The target was endoribonuclease YbeY from Berkelbacteria bacterium.

Target sequence: MSHVIELVEDVRSPVSHDVLAKHLRQILDANFHQFATVEVLMTTDAKIQELNRIHRAKDTVTDVLSFPTAIDSEQGLVVPELTKTVYLGTIVISIPQAKRQIGHFGQDLSAEVLGLAEHGLRHLLGHDHDEDGQWKE

Starting nanobody, numbered sequentially along the chain: QVQLQESGGGLVQPGGSLRLSCAASGSLLEYYLVGWYRQAPGKQRELVAAISLLGTTGYADSVKGRFTISRDNAKNTVYLQMNSLKPEDTAVYYCTARTYGTGIQYWGQGTQVTVSS

Structure prediction before any mutation:
Amino acid sequence: MSHVIELVEDVRSPVSHDVLAKHLRQILDANFHQFATVEVLMTTDAKIQELNRIHRAKDTVTDVLSFPTAIDSEQGLVVPELTKTVYLGTIVISIPQAKRQIGHFGQDLSAEVLGLAEHGLRHLLGHDHDEDGQWKE
Amino acid sequence: QVQLQESGGGLVQPGGSLRLSCAASGSLLEYYLVGWYRQAPGKQRELVAAISLLGTTGYADSVKGRFTISRDNAKNTVYLQMNSLKPEDTAVYYCTARTYGTGIQYWGQGTQVTVSS
């Protein structure tokens, strides 16, 4: 069994699925002792802004959003039986925003996007929430 | 805010099929974690199936291989195809949509499914 990294591309990813998955699995192996599913969406400014508005009440473009599962992974609805993993959450990256900020995490678009993906995963792994069930960034 | 309306319930014989629909307005279902719950008389509500933001599906063990959740973004609708129905599938079925960050969960009013000879 291994960690499952699903990649969905509204915008072409500058990083291959294999490279992304290898990078994120290394982080998961070091920081999470169950097998996890992590979904990654490479998308537009418009879509990340709308997701930010709906889920965070912030109507702004951002570079990356992390959505931990709020449905309590202990309730047992996991990804399809073939994977048998804990659904850890979803990382959403705006490729246009990553392009505008090259140099923040890496010296080209691929390195920037990998850095954003790592940043998003670390937030999923270190996520905490207050007594009202609100997630903290 | 999203409003949810279930349909497609009814009376069916064991071994039969039904397709439940959950139509949404006010927001797009593709932005939410969407699920189907069911509640039989005298029992706790249980999660039956879910479809994630990116289309990853999950099922309760009791329905795996018989039920399929799907999403039609153009119609802003989520479906539950229920095959090989059994009397123990008898319940009120509820569609839900859930935000990820805030954890707000929206519910439909439910649709009755009855599996009986």

All structures and outcomes here were computer predictions, not laboratory measurements.

## Mutant 1: Y100R

The Y100R mutant was predicted to associate with YbeY less readily than the baseline, the best design so far. In CDR3, Y100 had packed against target F67 and hydrogen-bonded through its backbone to target H55. Arginine kept both interactions and added contacts with target S66 and P68 as the pose shifted, so the contacts did not explain the decline.

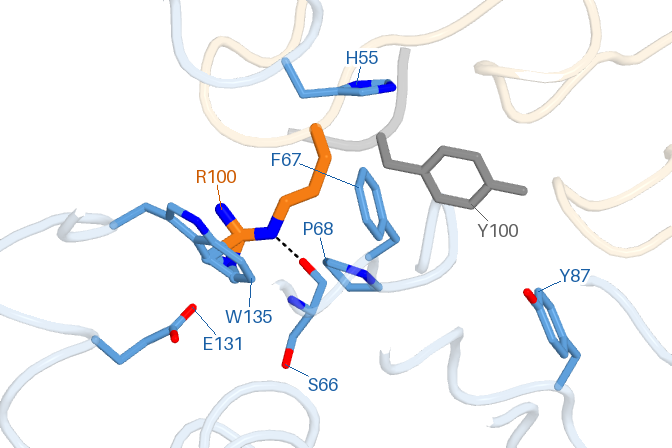
Y100R near target H55, S66, F67 and P68, with the old side chain gray, the new one orange and target residues blue. These views use one predicted model apiece and draw its polar contacts as dashes; a bond that most other predictions lack is treated as absent in the text.

## Mutant 2: L54R

Consider L54R, which greatly weakened predicted binding. In CDR2, L54 had rested on V8, E39, L41 and T90 of the target's strands. The mutant could not be placed reliably on YbeY. Despite the nearby glutamate, this largely nonpolar patch probably suited a long, charged side chain poorly.

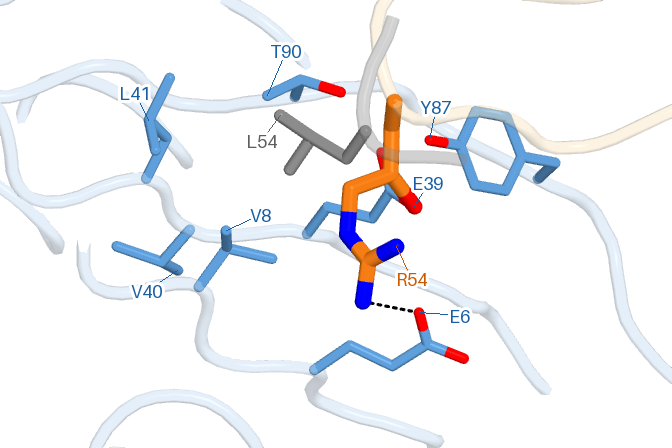
L54R near target V8, E39, L41 and T90.

## Mutant 3: Y32R

Modelled binding by the Y32R mutant trailed far behind the baseline. The CDR1 tyrosine had leaned on I54 in a target helix, and with arginine no dependable binding mode emerged. The ring may have covered that hydrophobic side chain or supported its own loop.

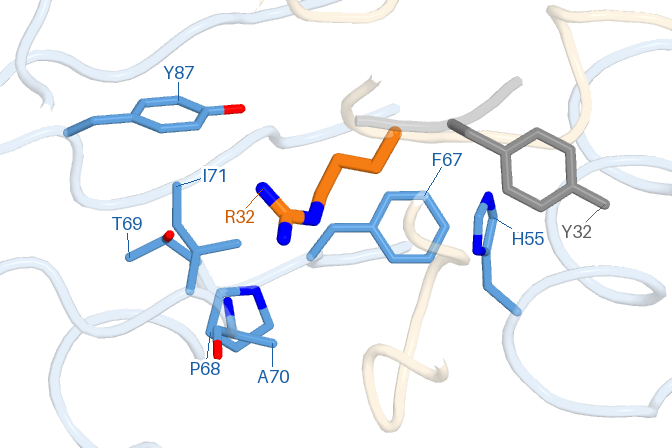
Y32R, overlaid on the earlier pose, near target H55, F67 and I71.

## Mutant 4: Y31E

With Y31E, predicted affinity was neither appreciably raised nor lowered. Y31 in CDR1 had lain across the target's helical K47, E50, L51 and I54. Glutamate kept the I54 contact and a backbone hydrogen bond to target H55, and formed a salt bridge with K47, but sat near the like-charged E50. The pose shifted, adding framework and CDR2 contacts. Gains and losses plausibly cancelled, and tyrosine stayed.

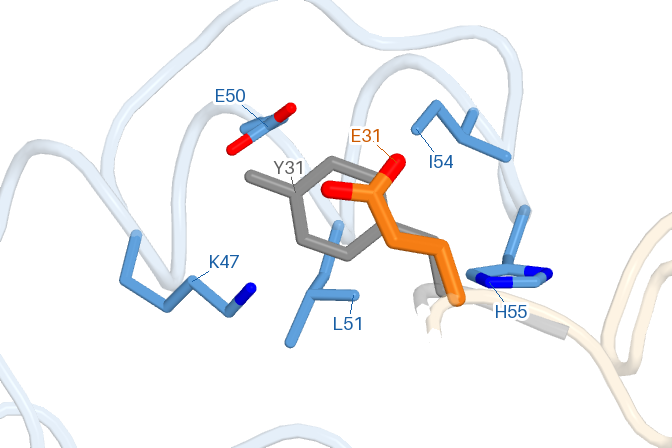
Y31E near target K47, E50, L51, I54 and H55.

## Mutant 5: L54Q

The model suggested that L54Q left affinity lower than before. Glutamine still reached target E39, L41 and T90 but lost V8, and in the shifted pose binder S52 left target Y87. Even an uncharged polar group seemed a poor substitute for leucine here.

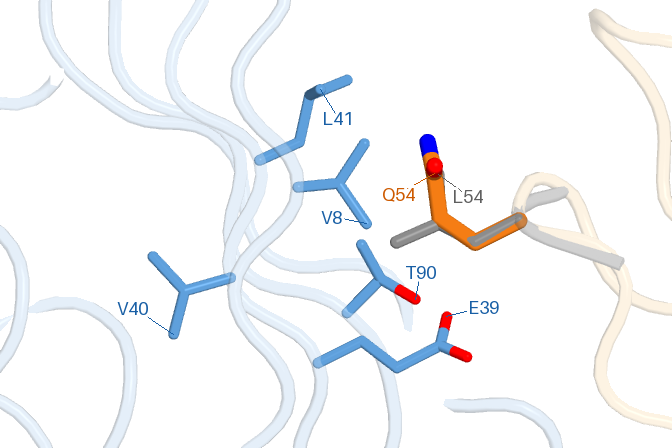
L54Q near target V8, E39, L41 and T90.

## Mutant 6: Y31F, T56I, G101S

Introduced together, Y31F, T56I and G101S produced a large loss in predicted binding. Y31F removed the hydroxyl from the ring on the target helix, T56I removed one bonded to target E39, and G101S enlarged a residue that grazed target H55 and W135. The resulting pose was too uncertain to interpret, and no single change could be blamed.

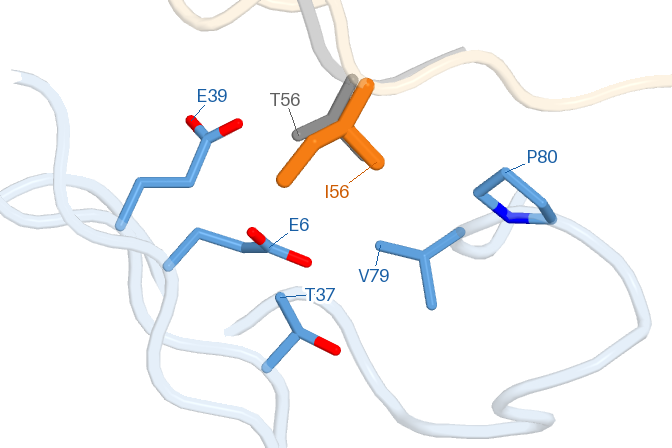
T56I, overlaid on the earlier pose, near target T37, E39 and V79.

## Mutant 7: G58V

The G58V mutant was expected to associate about as readily as the baseline. This CDR2 glycine had no consistent partner, and valine only brushed target L82 and Y87 in a shifted pose. It probably buried too little surface to matter and was not kept.

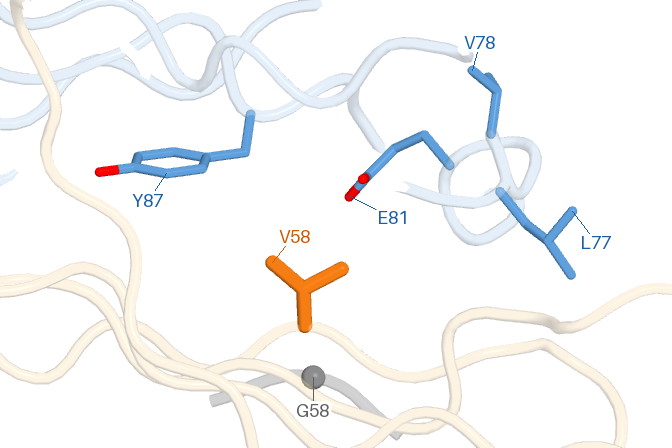
G58V near target L77, V78, E81 and Y87.

## Mutant 8: S52A

Consider S52A, which improved predicted binding. Alanine gave up this CDR2 serine's hydrogen bond to target E39 but stayed against target Y87. Meanwhile, binder L54 gained a backbone hydrogen bond to E39 and contact with target V40, and binder A50 met target L77. Removing the hydroxyl may have let the loop settle more closely. S52A joined the baseline.

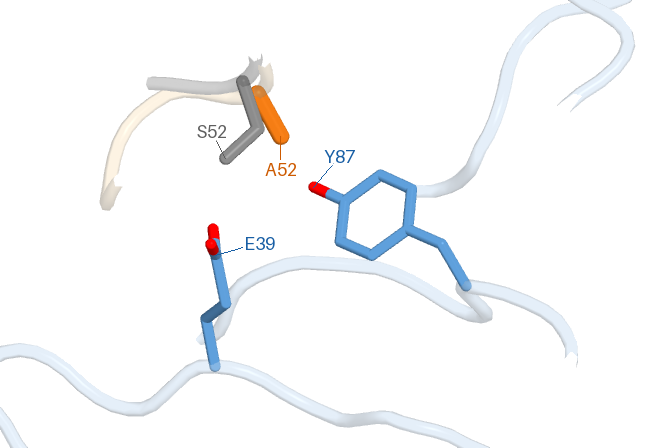
S52A near target E39 and Y87.

## Mutant 9: S27T, L54F, T57S

Computed binding by the S27T, L54F, T57S mutant fell short of the new baseline. Binder positions 27 and 57 made at most glancing contacts before and after. Phenylalanine kept target L41 and T90 and reached V92, but lost V8, V40 and E39, including the backbone hydrogen bond. The ring's bulk was a likely cause, though it was not tested alone.

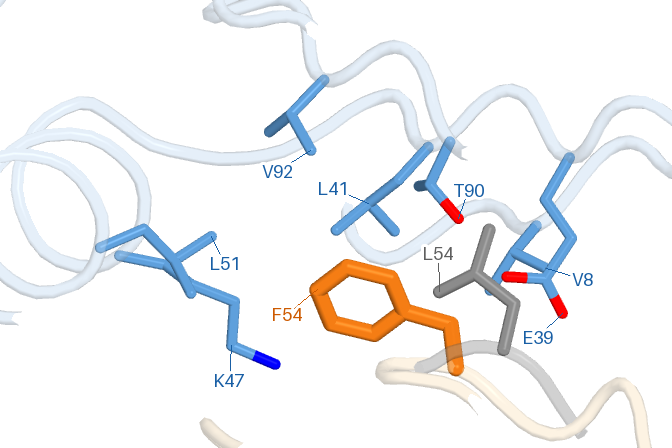
L54F near target V8, E39, L41, T90 and V92.

## Mutant 10: L33P, G55R, T56V

With L33P, G55R and T56V, predicted affinity was greatly raised. In CDR2, R55 kept glycine's backbone hydrogen bond to target E39, while packing on target V8 and forming a salt bridge with target E6. V56 lost threonine's side-chain bond to E39 but retained the backbone bond and the packing on E39 and target Y87. In CDR1, P33 lightly touched target H55, where leucine had lacked a steady partner. Contacts with target L77 and V40 disappeared.

Arginine suited this acidic surface, and proline may have stiffened its loop, but their contributions could not be separated from valine's. All three entered the baseline.

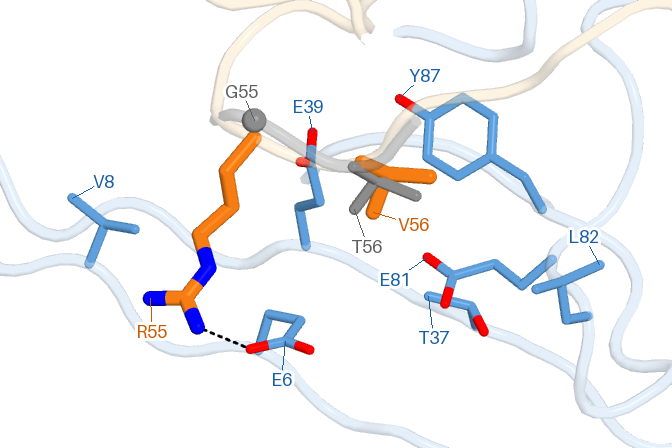
T56V and G55R near target E6, V8, E39 and Y87.

## Mutant 11: R98F, T99V, Y100M

The model suggested that R98F, T99V and Y100M left affinity about where it was. In CDR3, position 98 remained peripheral, and V99 only skimmed target I54 and H55, where threonine had packed. M100 kept the backbone bond to H55 and packed on it and target F67. Binder R55 lost its salt bridge. These effects may have balanced, and none of the changes was retained.

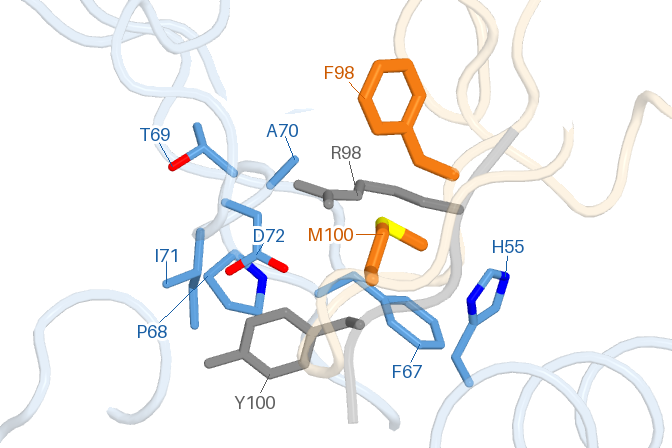
Y100M and R98F near target H55, F67, A70 and I71.

## Mutant 12: L53R, G58Y, Y100F

Introduced into the baseline, L53R, G58Y and Y100F produced a steep loss in modelled binding, with no trustworthy pose. Binder L53 had nestled against target L51, F67 and T90, an unpromising place for a charge. However, a bulky ring replacing G58 beside target V79, or the loss of Y100's hydroxyl, could also have contributed.

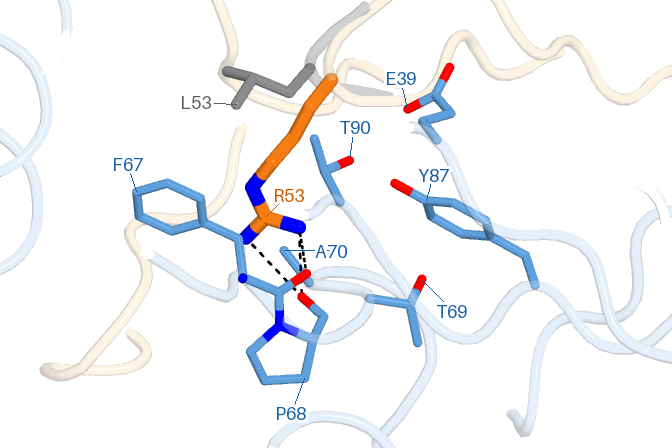
L53R near target E39, F67, Y87 and T90.

## Mutant 13: E30R, Y59P, G101V

The E30R, Y59P, G101V mutant was predicted to associate far less readily than the baseline. Reversing the charge in CDR1 removed E30's packing and salt bridge with target K47. P59 barely reached target V78, though proline could have strained the binder's strand. V101 kept the backbone bond to target H55 and packed on it and target R56, while binder V56 left target Y87. The charge reversal was a plausible but unproven cause.

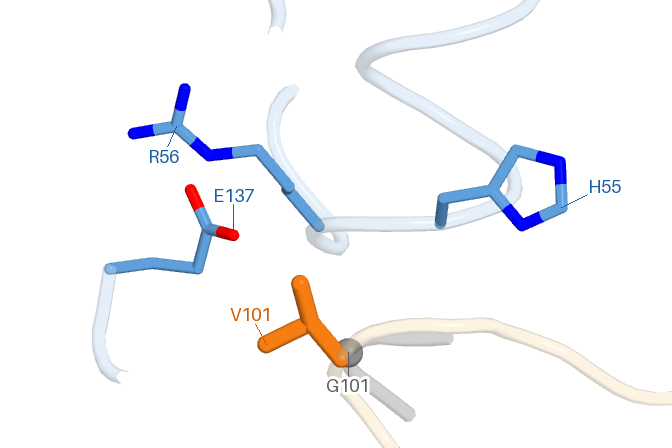
G101V near target H55, R56 and E137.

## Mutant 14: Y59R

Consider Y59R, which left predicted binding essentially alone. Tyrosine had no steady contact at this end of CDR2, and arginine merely grazed target P80 and E81. Binder R55 again lost its bridge to target E6, suggesting that this pairing was dispensable. The baseline stood.

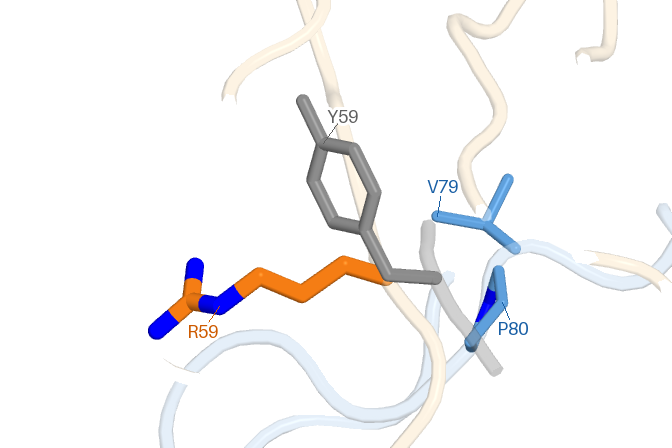
Y59R near target V79 and P80.

## Mutant 15: L54N, Y59V, Y100H

Modelled binding by the L54N, Y59V, Y100H mutant lagged well behind the baseline. Asparagine kept target V8 and the backbone bond to target E39 but lost L41 and T90, consistent with a side chain too short and polar for that patch. V59 hardly touched target V78. H100 added packing on target H55, F67 and P68 and bonded to P68's backbone. The pose shifted, and binder R55's salt bridge disappeared.

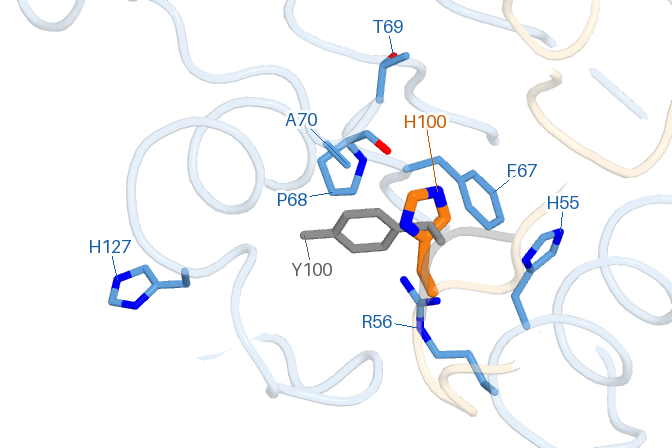
Y100H near target H55, F67 and P68.

## Mutant 16: Y100H

With Y100H alone, predicted affinity was roughly unchanged, and the baseline stayed. Histidine kept the backbone bond to target H55 and packed on target P68. In the shifted pose, binder T102 met target R56, while binder G101's backbone bond and R55's salt bridge were lost. This tolerance pointed to L54N or Y59V in the previous decline, with the earlier results at position 54 implicating L54N.

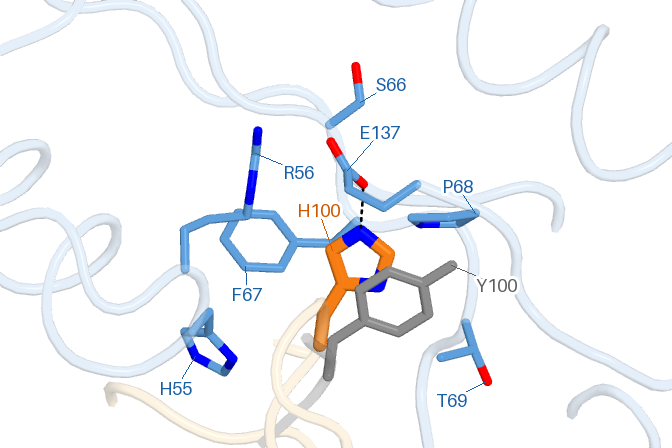
Y100H near target H55, R56, F67 and P68.

## What YbeY wanted from a binder

The best design was mutant 10, carrying L33P, S52A, G55R and T56V. It had a confidently modelled interface and far better predicted binding than the starting nanobody.

Final sequence: QVQLQESGGGLVQPGGSLRLSCAASGSLLEYYPVGWYRQAPGKQRELVAAIALLRVTGYADSVKGRFTISRDNAKNTVYLQMNSLKPEDTAVYYCTARTYGTGIQYWGQGTQVTVSS

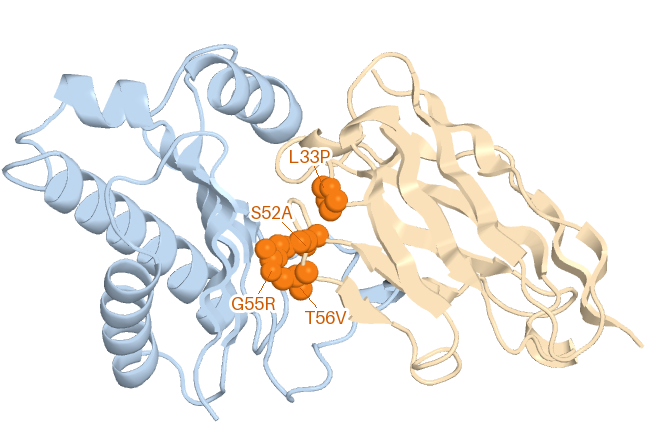
The final complex, with the target pale blue, the binder pale orange and side chains differing from the start as orange spheres.

The predictions favored a largely nonpolar CDR2 against the target's strands. Leucine at binder position 54 fitted target V8, L41 and T90, and every mutant replacing it fared worse. Binder L53 covered target L51 and F67, and alanine was preferred to serine at 52, beside target Y87. The backbone of binder residues 54 to 56 bonded to target E39. R55 and V56 were favored as a set with P33, although the salt bridge to target E6 appeared optional.

On the target helix, the predictions supported keeping binder Y32 against I54 and probably an acidic residue at 30 opposite K47. Binder position 31 accepted tyrosine or glutamate, and 100 accepted tyrosine or histidine, both positions holding target H55 through their backbones. Single changes at 58 and 59 offered little. The substitutions to avoid were arginine at 32 or 100, probably arginine at 30 or 53, and charged, polar or probably bulkier residues at 54.